The target was a GNAT family acetyltransferase from Bacillota.

Target sequence: MKILKIKALDQETENKLLVIWESSVRATHNFLSDPEINNIKKYVPHALRRVSHLIVAYDENEPVAFMGINDRKLEMLFVDANQRGNGIGKALITYGIHNLDINELAVNEQNPGARGFMNIWDLKQ

Starting nanobody, numbered sequentially along its chain: QVQLVESGGGLVRPGGSLRLSCAASGSITGFDVMGWYRQAPGKQRELVARITIGGSTNYADSVKGRFTISRDNAKNAVYLQMNSLKPEDTAVYYCNAENLTLSGMEYWGQGTQVTVSS

Here is the predicted structure of the unmutated complex.
Amino acid sequence: MKILKIKALDQETENKLLVIWESSVRATHNFLSDPEINNIKKYVPHALRRVSHLIVAYDENEPVAFMGINDRKLEMLFVDANQRGNGIGKALITYGIHNLDINELAVNEQNPGARGFMNIWDLKQ
Amino acid sequence: QVQLVESGGGLVRPGGSLRLSCAASGSITGFDVMGWYRQAPGKQRELVARITIGGSTNYADSVKGRFTISRDNAKNAVYLQMNSLKPEDTAVYYCNAENLTLSGMEYWGQGTQVTVSS
Repeated sequence: MKILKIKALDQETENKLLVIWESSVRATHNFLSDPEINNIKKYVPHALRRVSHLIVAYDENEPVAFMGINDRKLEMLFVDANQRGNGIGKALITYGIHNLDINELAVNEQNPGARGFMNIWDLKQ
Repeated sequence: QVQLVESGGGLVRPGGSLRLSCAASGSITGFDVMGWYRQAPGKQRELVARITIGGSTNYADSVKGRFTISRDNAKNAVYLQMNSLKPEDTAVYYCNAENLTLSGMEYWGQGTQVTVSS
């Protein structure tokens, strides 16, 4: 698995990240309808282009997860549903802590369907 | 910075009604999912109701037919009408909101107490 910072987001990569986004959202938010997911998806390219750091995890040269960071704040973290539980989210967060000094992450102790976020408190211990 | 502020909690007799309100402030322009959770002493926080930006709703079985969730997208606000209240509804009620393009960002209010007793 390779973790790389994207310097310039091209259309091919953006499309692959949208597939990851949709996979992750459908797996964690099964109560959303197709029209609702499609409406939300329209704003994801804008979010991808606005983050100051876009970090992608690859498996055999294919994107399988990504995160977006602004001003040391984790703003986006999505892992392909088929890759959940493989430690990819932890690896991305660890990369962000050590390389980008991230220090803001929402902690959701009571959300059992959490989007694969790791509790940042566990990483600091 | 986004803040969620709950209001409308209080003490009510069994069979009574309350209306909870939650308003968001800050620089975010909307939420894809808003909802209400509750936590009674010694219990885990549980979903009460949620509503999507498209208006789809989900309710806990224990509140179906008694509680109604609604939202005002222009105000970034969510409401919970609670009718036919029971002592078992006694809890701290928390507003929750989520923006799915910013999936690391789930927002919680500080909670409002609802007490149902004779």

All structures and binding effects described here were predictions, obtained by scoring modelled interfaces rather than by measurement.

The first variant carried Gly104Phe in the binder's CDR3, a swap predicted to boost binding. Glycine had only grazed the target's Glu75, whereas phenylalanine packed against target Leu74, Leu77 and Ala106. The pose shifted, and the binder's Leu102 and Ser103 came to rest on target Met76. The benefit may have come from the new hydrophobic contacts, the reseating of the loop, or both. This variant became the incumbent, the best design so far and the basis for further swaps.

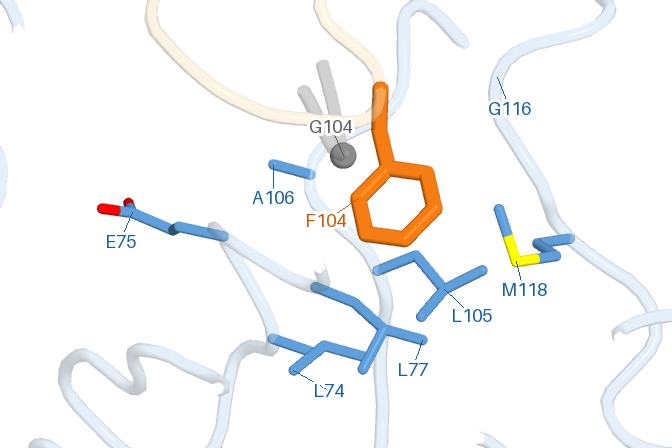
Gly104Phe near target Leu74, Glu75, Leu77 and Ala106, with the old side chain in gray, the new one in orange and target residues in blue. The close-ups each come from a single predicted structure, whose polar contacts are dashed; the text counts only contacts that most of the models share.

Gly54Tyr and Asn58Leu, made together in CDR2, were inferior to the incumbent by the score. Tyrosine lay against the target's Glu36 and Asn39, and leucine against its Phe31, where the original residues had made only marginal contact. The added packing did not explain the decline, and neither swap was kept.

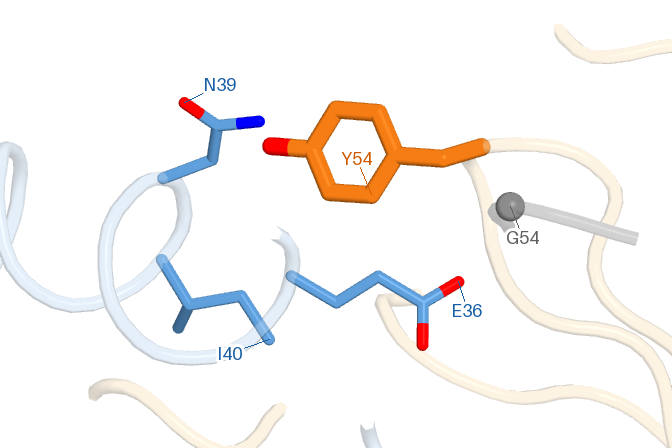
Gly54Tyr beside target Glu36, Asn39 and Ile40.

Glu106Gln, in CDR3, was predicted to be harmful. Both side chains merely brushed the target's Asn108. The swap removed a negative charge while preserving size, but the contacts offered no reason for the loss. Glutamate stayed.

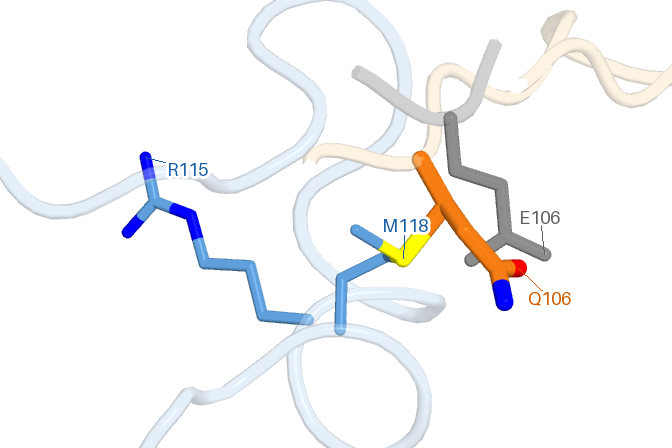
Glu106Gln with target Arg115 and Met118.

When Asp32Tyr in CDR1 was combined with Ser103Gly in CDR3, the predicted effect was strongly negative. Tyrosine packed on the target's Ile40, as aspartate had. Serine had rested on target Met76 and hydrogen-bonded to the backbones of Glu75 and Leu77; glycine, in a shifted pose, kept only a bond to Glu75. Removing the side chain may have loosened the loop's hold on this strand, although the tyrosine could also have contributed. The pair was discarded.

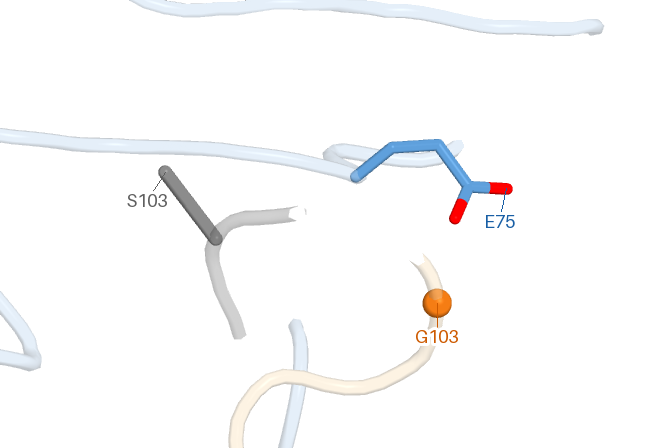
Ser103Gly near target Glu75, with the old binder laid onto the new pose.

Ser103Asn made the nanobody more likely to bind, by the model. Asparagine preserved the bonds to the backbones of target Glu75 and Leu77, and packed on Phe78 in place of Met76. As the pose shifted, the binder's Phe104 gained its own backbone bond to Glu75 and reached target Ile93 and Gln110, while binder Thr101 lost contact with target Tyr43. The slightly longer polar side chain seemed to let the loop pair more fully with the target's strand. This variant became the incumbent.

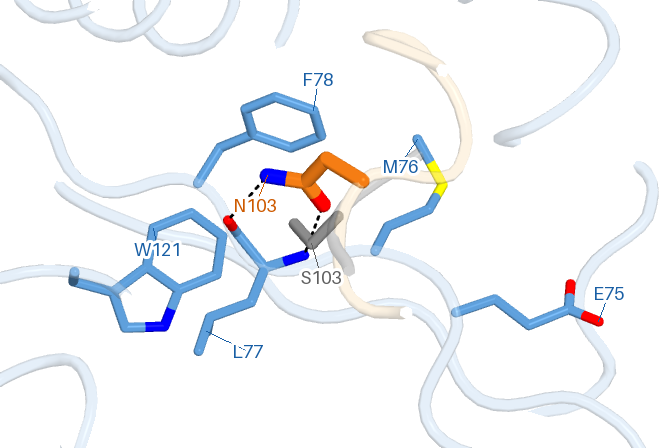
Ser103Asn alongside target Glu75, Met76, Leu77 and Phe78.

The CDR3 swap Leu100Phe was predicted to diminish binding severely. Leucine had sat against the target's His29 and Ile40, with its backbone hydrogen-bonded to Trp21. With phenylalanine, the model could not place the binder reliably, so no new contacts could be read. The site may have been too tight for a rigid aromatic ring, and leucine was retained.

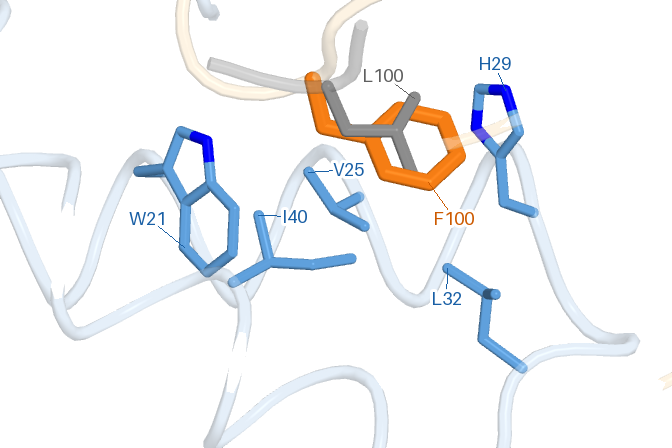
Leu100Phe among target Trp21, Val25, His29, Leu32 and Ile40.

A variant pairing Gly54Ile in CDR2 with Glu98Ile in CDR3 was far inferior by the score. Ile54 added packing on the target's Glu36 and Asn39. Glu98, however, had both packed against and hydrogen-bonded to target His29, which isoleucine scarcely reached. The pose moved: the binder's Trp108 and Gln110 found new contacts, but its Thr52 left target Phe31 and its Phe104 left target Ile93 and Val107. Losing the polar partner for His29 was a plausible cause, though it could not be separated from the added bulk at position 54. The incumbent stood.

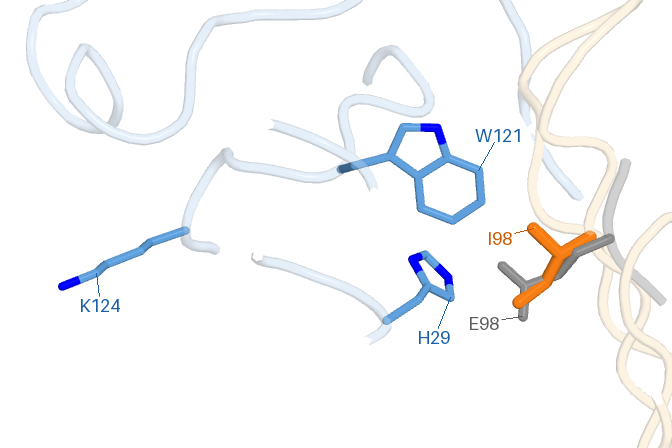
Glu98Ile with target His29, Trp121 and Lys124.

Phe104Leu and Met105Ser, neighbours in CDR3, together left the nanobody less likely to bind, by the model. Leucine kept its hold on the target's Leu74, Glu75 and Leu77 and added Met76, but lacked phenylalanine's contacts with Ile93, Val107 and Gln110. Serine gave up methionine's packing on target Gln110, and in the altered pose binder Glu98 no longer packed on target His29. These losses may have added up, but neither swap could be blamed individually, and both were dropped.

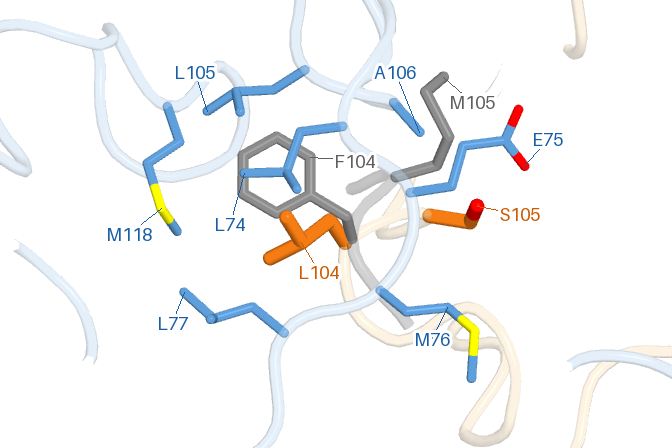
Phe104Leu and Met105Ser near target Leu74, Glu75, Met76 and Leu77.

For Thr52Ser in CDR2 with Thr101Val in CDR3, the predicted effect was positive. Serine kept the hydrogen bond to the target's Glu36 while shedding threonine's packing on Phe31, Leu32 and Glu36, and binder Arg50 gained a bond to the backbone of target Thr28. Valine, which has a methyl where threonine has a hydroxyl, held on to target Val44 and also packed on Tyr43. A nonpolar side chain plausibly suited that hydrophobic helix face better, although the credit belonged to the pair. Both swaps entered the incumbent.

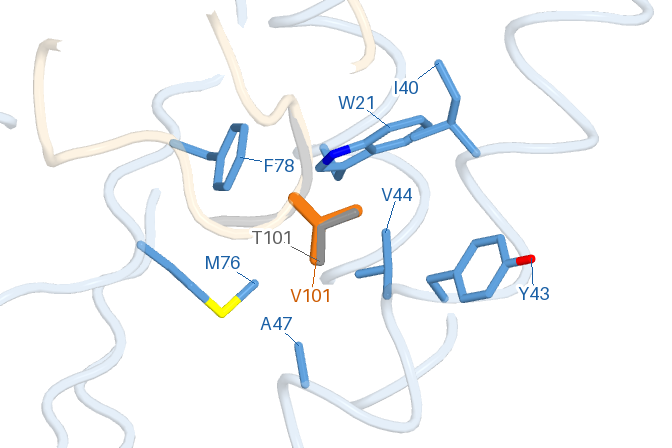
Thr101Val facing target Ile40, Tyr43, Val44 and Ala47.

Met105Arg was predicted to be harmless, though it brought no gain. Arginine packed on the target's Gln110 as methionine had, but placed its positive charge close to target Lys73. Any repulsion was apparently too small to matter, and methionine remained.

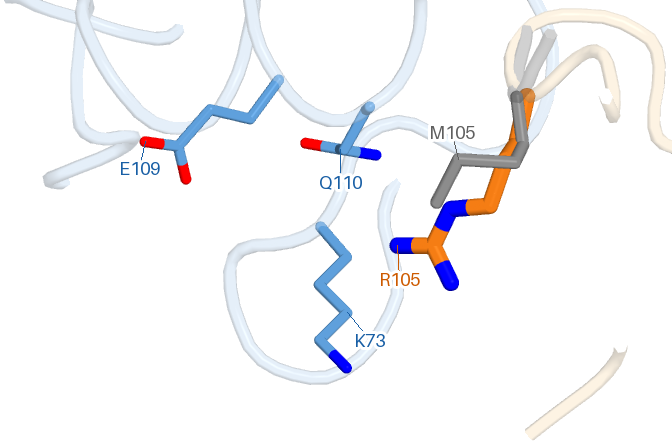
Met105Arg near target Lys73, Glu109 and Gln110.

At the same position, Met105Pro was about level with the incumbent by the score. Proline only skimmed the target's Leu74, Ala106 and Val107. Binder residues 104 to 106 all lost their contacts with target Gln110, and binder Glu106 also parted from target Asn111. That so much could go without a penalty suggested that this end of the interface was adaptable. The swap was not adopted.

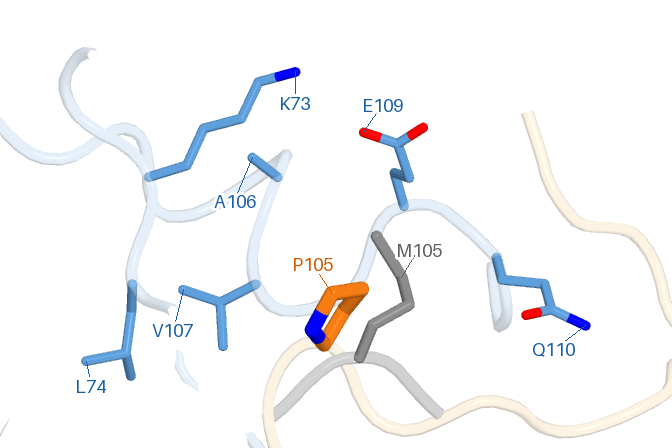
Met105Pro with target Leu74, Ala106, Val107 and Gln110.

Two CDR2 swaps, Arg50Tyr and Ser56Tyr, were jointly predicted to be very harmful. Tyr50 still packed on the target's Phe31 but lacked arginine's bond to the backbone of Thr28. Tyr56 lay against target Ser33 and Glu36 without serine's hydrogen bond to the latter, although the backbone of binder Gly54 picked one up. Aromatic packing appeared to be a poor substitute for well-placed side-chain hydrogen bonds here, whichever swap mattered more. The pair was rejected.

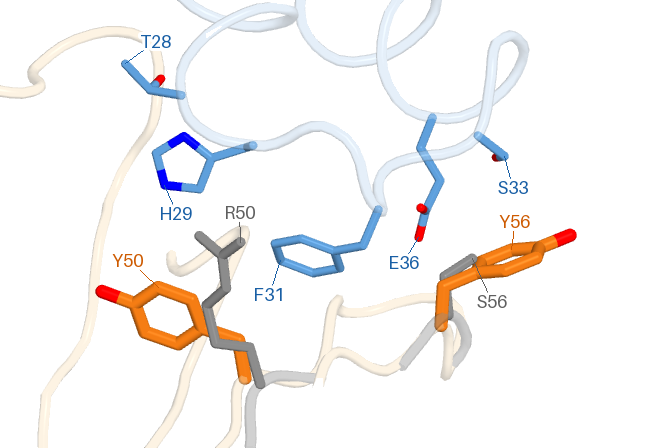
Ser56Tyr and Arg50Tyr against target Thr28, Phe31, Ser33 and Glu36.

The predicted effect of Asn103Asp was neutral. Aspartate, nearly identical in shape, reproduced the bonds to the backbones of target Glu75 and Leu77 and the packing on Phe78, and added a salt bridge to target Lys124. The cost of stripping water from a charged group may have offset that attraction. Asparagine was kept.

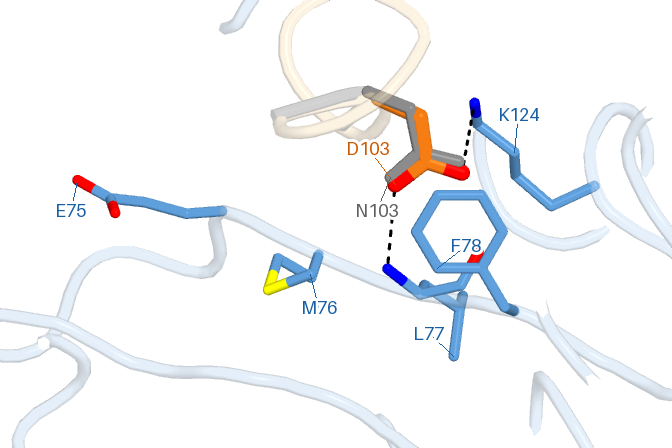
Asn103Asp with target Glu75, Leu77, Phe78 and Lys124.

With Val101Ile, the nanobody was about as likely to bind as before, by the model. The longer side chain kept the target's Tyr43 and Val44 and reached Ile40, but the binder's Leu100 lost its own contact with Ile40. Packing thus seemed to have been redistributed rather than increased, and valine stayed.

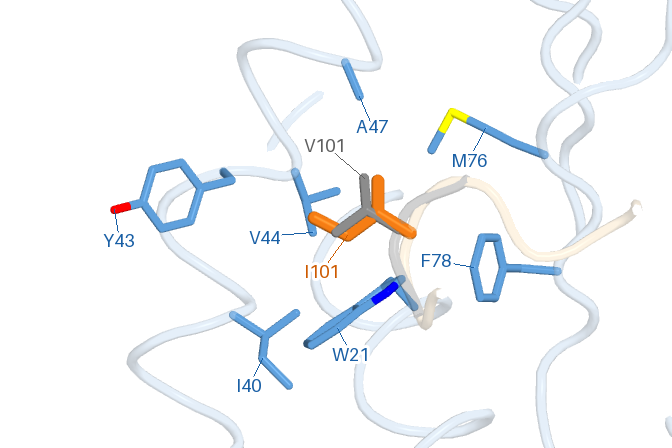
Val101Ile facing target Ile40, Tyr43 and Val44.

Gly55Phe, in CDR2, was predicted neither to boost nor to diminish binding. Like glycine, phenylalanine had only a glancing contact with the target's Glu36, so the ring presumably lay outside the interface. The incumbent was unchanged.

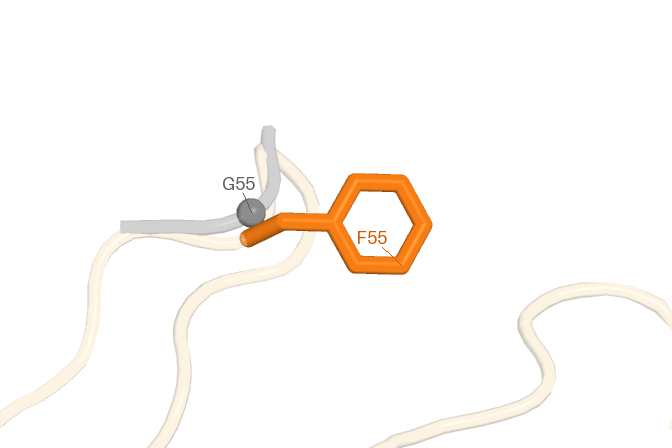
Gly55Phe, with no target residue close enough to be drawn.

Asn58Trp in CDR2 and Phe104Trp in CDR3 were together predicted to be harmless but no help. Trp58 packed on the target's Phe31, as asparagine by then did. Trp104 retained all of phenylalanine's contacts and added a hydrogen bond to the backbone of target Val107. Binder Arg50 also engaged target His29, and binder Ser56 met target Phe31. The larger rings evidently fitted, but the extra contacts did not translate into an advantage, and the pair was set aside.

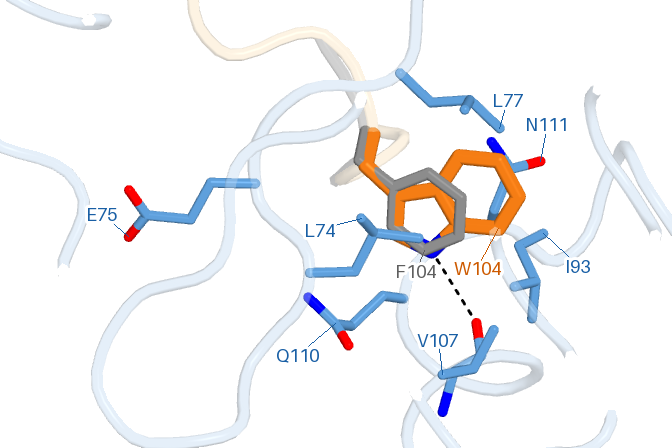
Phe104Trp among target Leu74, Leu77, Ile93, Val107, Gln110 and Asn111.

Phe104Ala combined with Glu106Gln proved comparable to the incumbent by the score. Alanine lost the target's Leu77, Ile93, Val107 and Asn111, but kept Leu74 and the backbone pairing with Glu75, bonded to Gln110 through its backbone, and touched Met76 and Trp121. Gln106 exchanged glutamate's backbone bond to target Gln110 and contact with Asn111 for packing on Gln110 and Trp121, while binder Met105 gained target Glu75. The result suggested that, in this background, backbone pairing and rearranged packing could compensate for the missing ring. It also showed that glutamine at 106 did not always accompany a decline. Neither swap was carried forward.

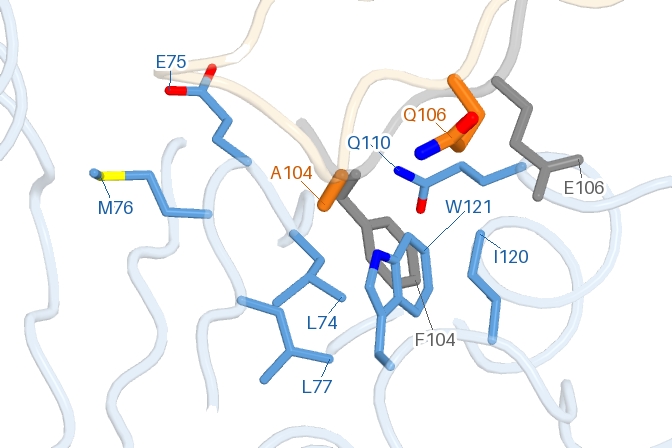
Phe104Ala and Glu106Gln near target Leu74, Glu75, Met76, Gln110 and Trp121.

Gly55His in CDR2 together with Val101Tyr in CDR3 was predicted to diminish binding. Histidine, like glycine, hardly met the target's Glu36. Tyrosine packed on target Ile40 and Tyr43 but lost Val44. Further along the loop, binder Asn103 gained packing on target Leu77, while binder Met105 and Glu106 lost their hold on target Gln110 and Asn111. Since position 55 had tolerated phenylalanine, an oversized residue at 101 was the likelier cause, although it was not tested alone. The incumbent was retained.

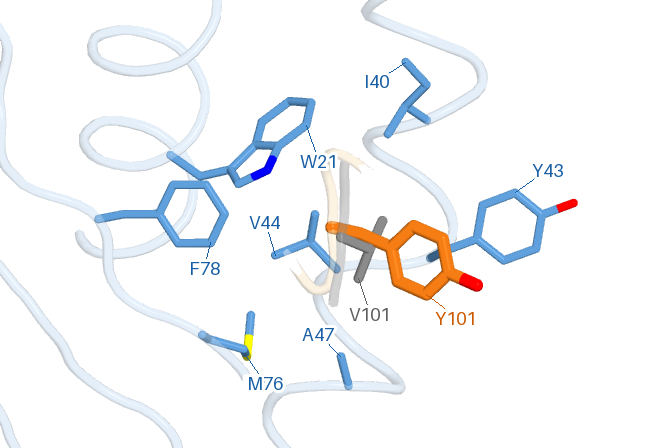
Val101Tyr facing target Ile40, Tyr43 and Val44.

The best design overall carried Thr52Ser, Thr101Val, Ser103Asn and Gly104Phe. It was far superior to the starting nanobody by the score, and its interface was modelled with confidence.

Final sequence: QVQLVESGGGLVRPGGSLRLSCAASGSITGFDVMGWYRQAPGKQRELVARISIGGSTNYADSVKGRFTISRDNAKNAVYLQMNSLKPEDTAVYYCNAENLVLNFMEYWGQGTQVTVSS

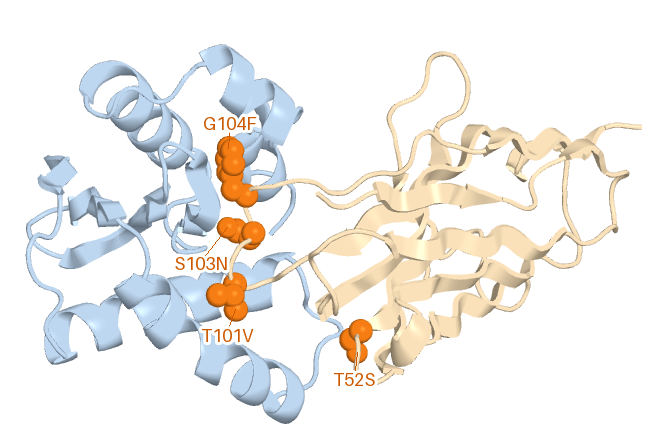
The final complex, with the target in pale blue, the binder in pale orange and the side chains that differ from the start as orange spheres.

Taken together, the predictions favored a binder whose CDR3 lay against the target's hydrophobic helix surface and paired, backbone to backbone, with its strand at Glu75. They favored leucine at binder position 100, against target His29 and Ile40, and a compact aliphatic residue, valine or isoleucine, at 101, against Tyr43 and Val44. Position 103 was best served by asparagine or aspartate, bonding to the backbone of target Leu77. At 104, phenylalanine improved on glycine, yet tryptophan and even alanine held level in paired swaps, so a ring appeared useful without being indispensable. The best design also kept polar partners on the binder for three target sites: Glu98 for His29, Arg50 for the Thr28 backbone, and serines at 52 and 56 for Glu36.

The predictions argued most directly against phenylalanine at binder position 100. With the caution due to paired swaps, they also disfavored tyrosine at 101, glycine at 103, bulk at 54, and trading the hydrogen-bonding side chains at 50, 56 and 98 for aromatic or aliphatic ones. Positions 55 and 105 tolerated very different residues but offered no predicted gain, and additional contacts alone were a poor guide to predicted binding.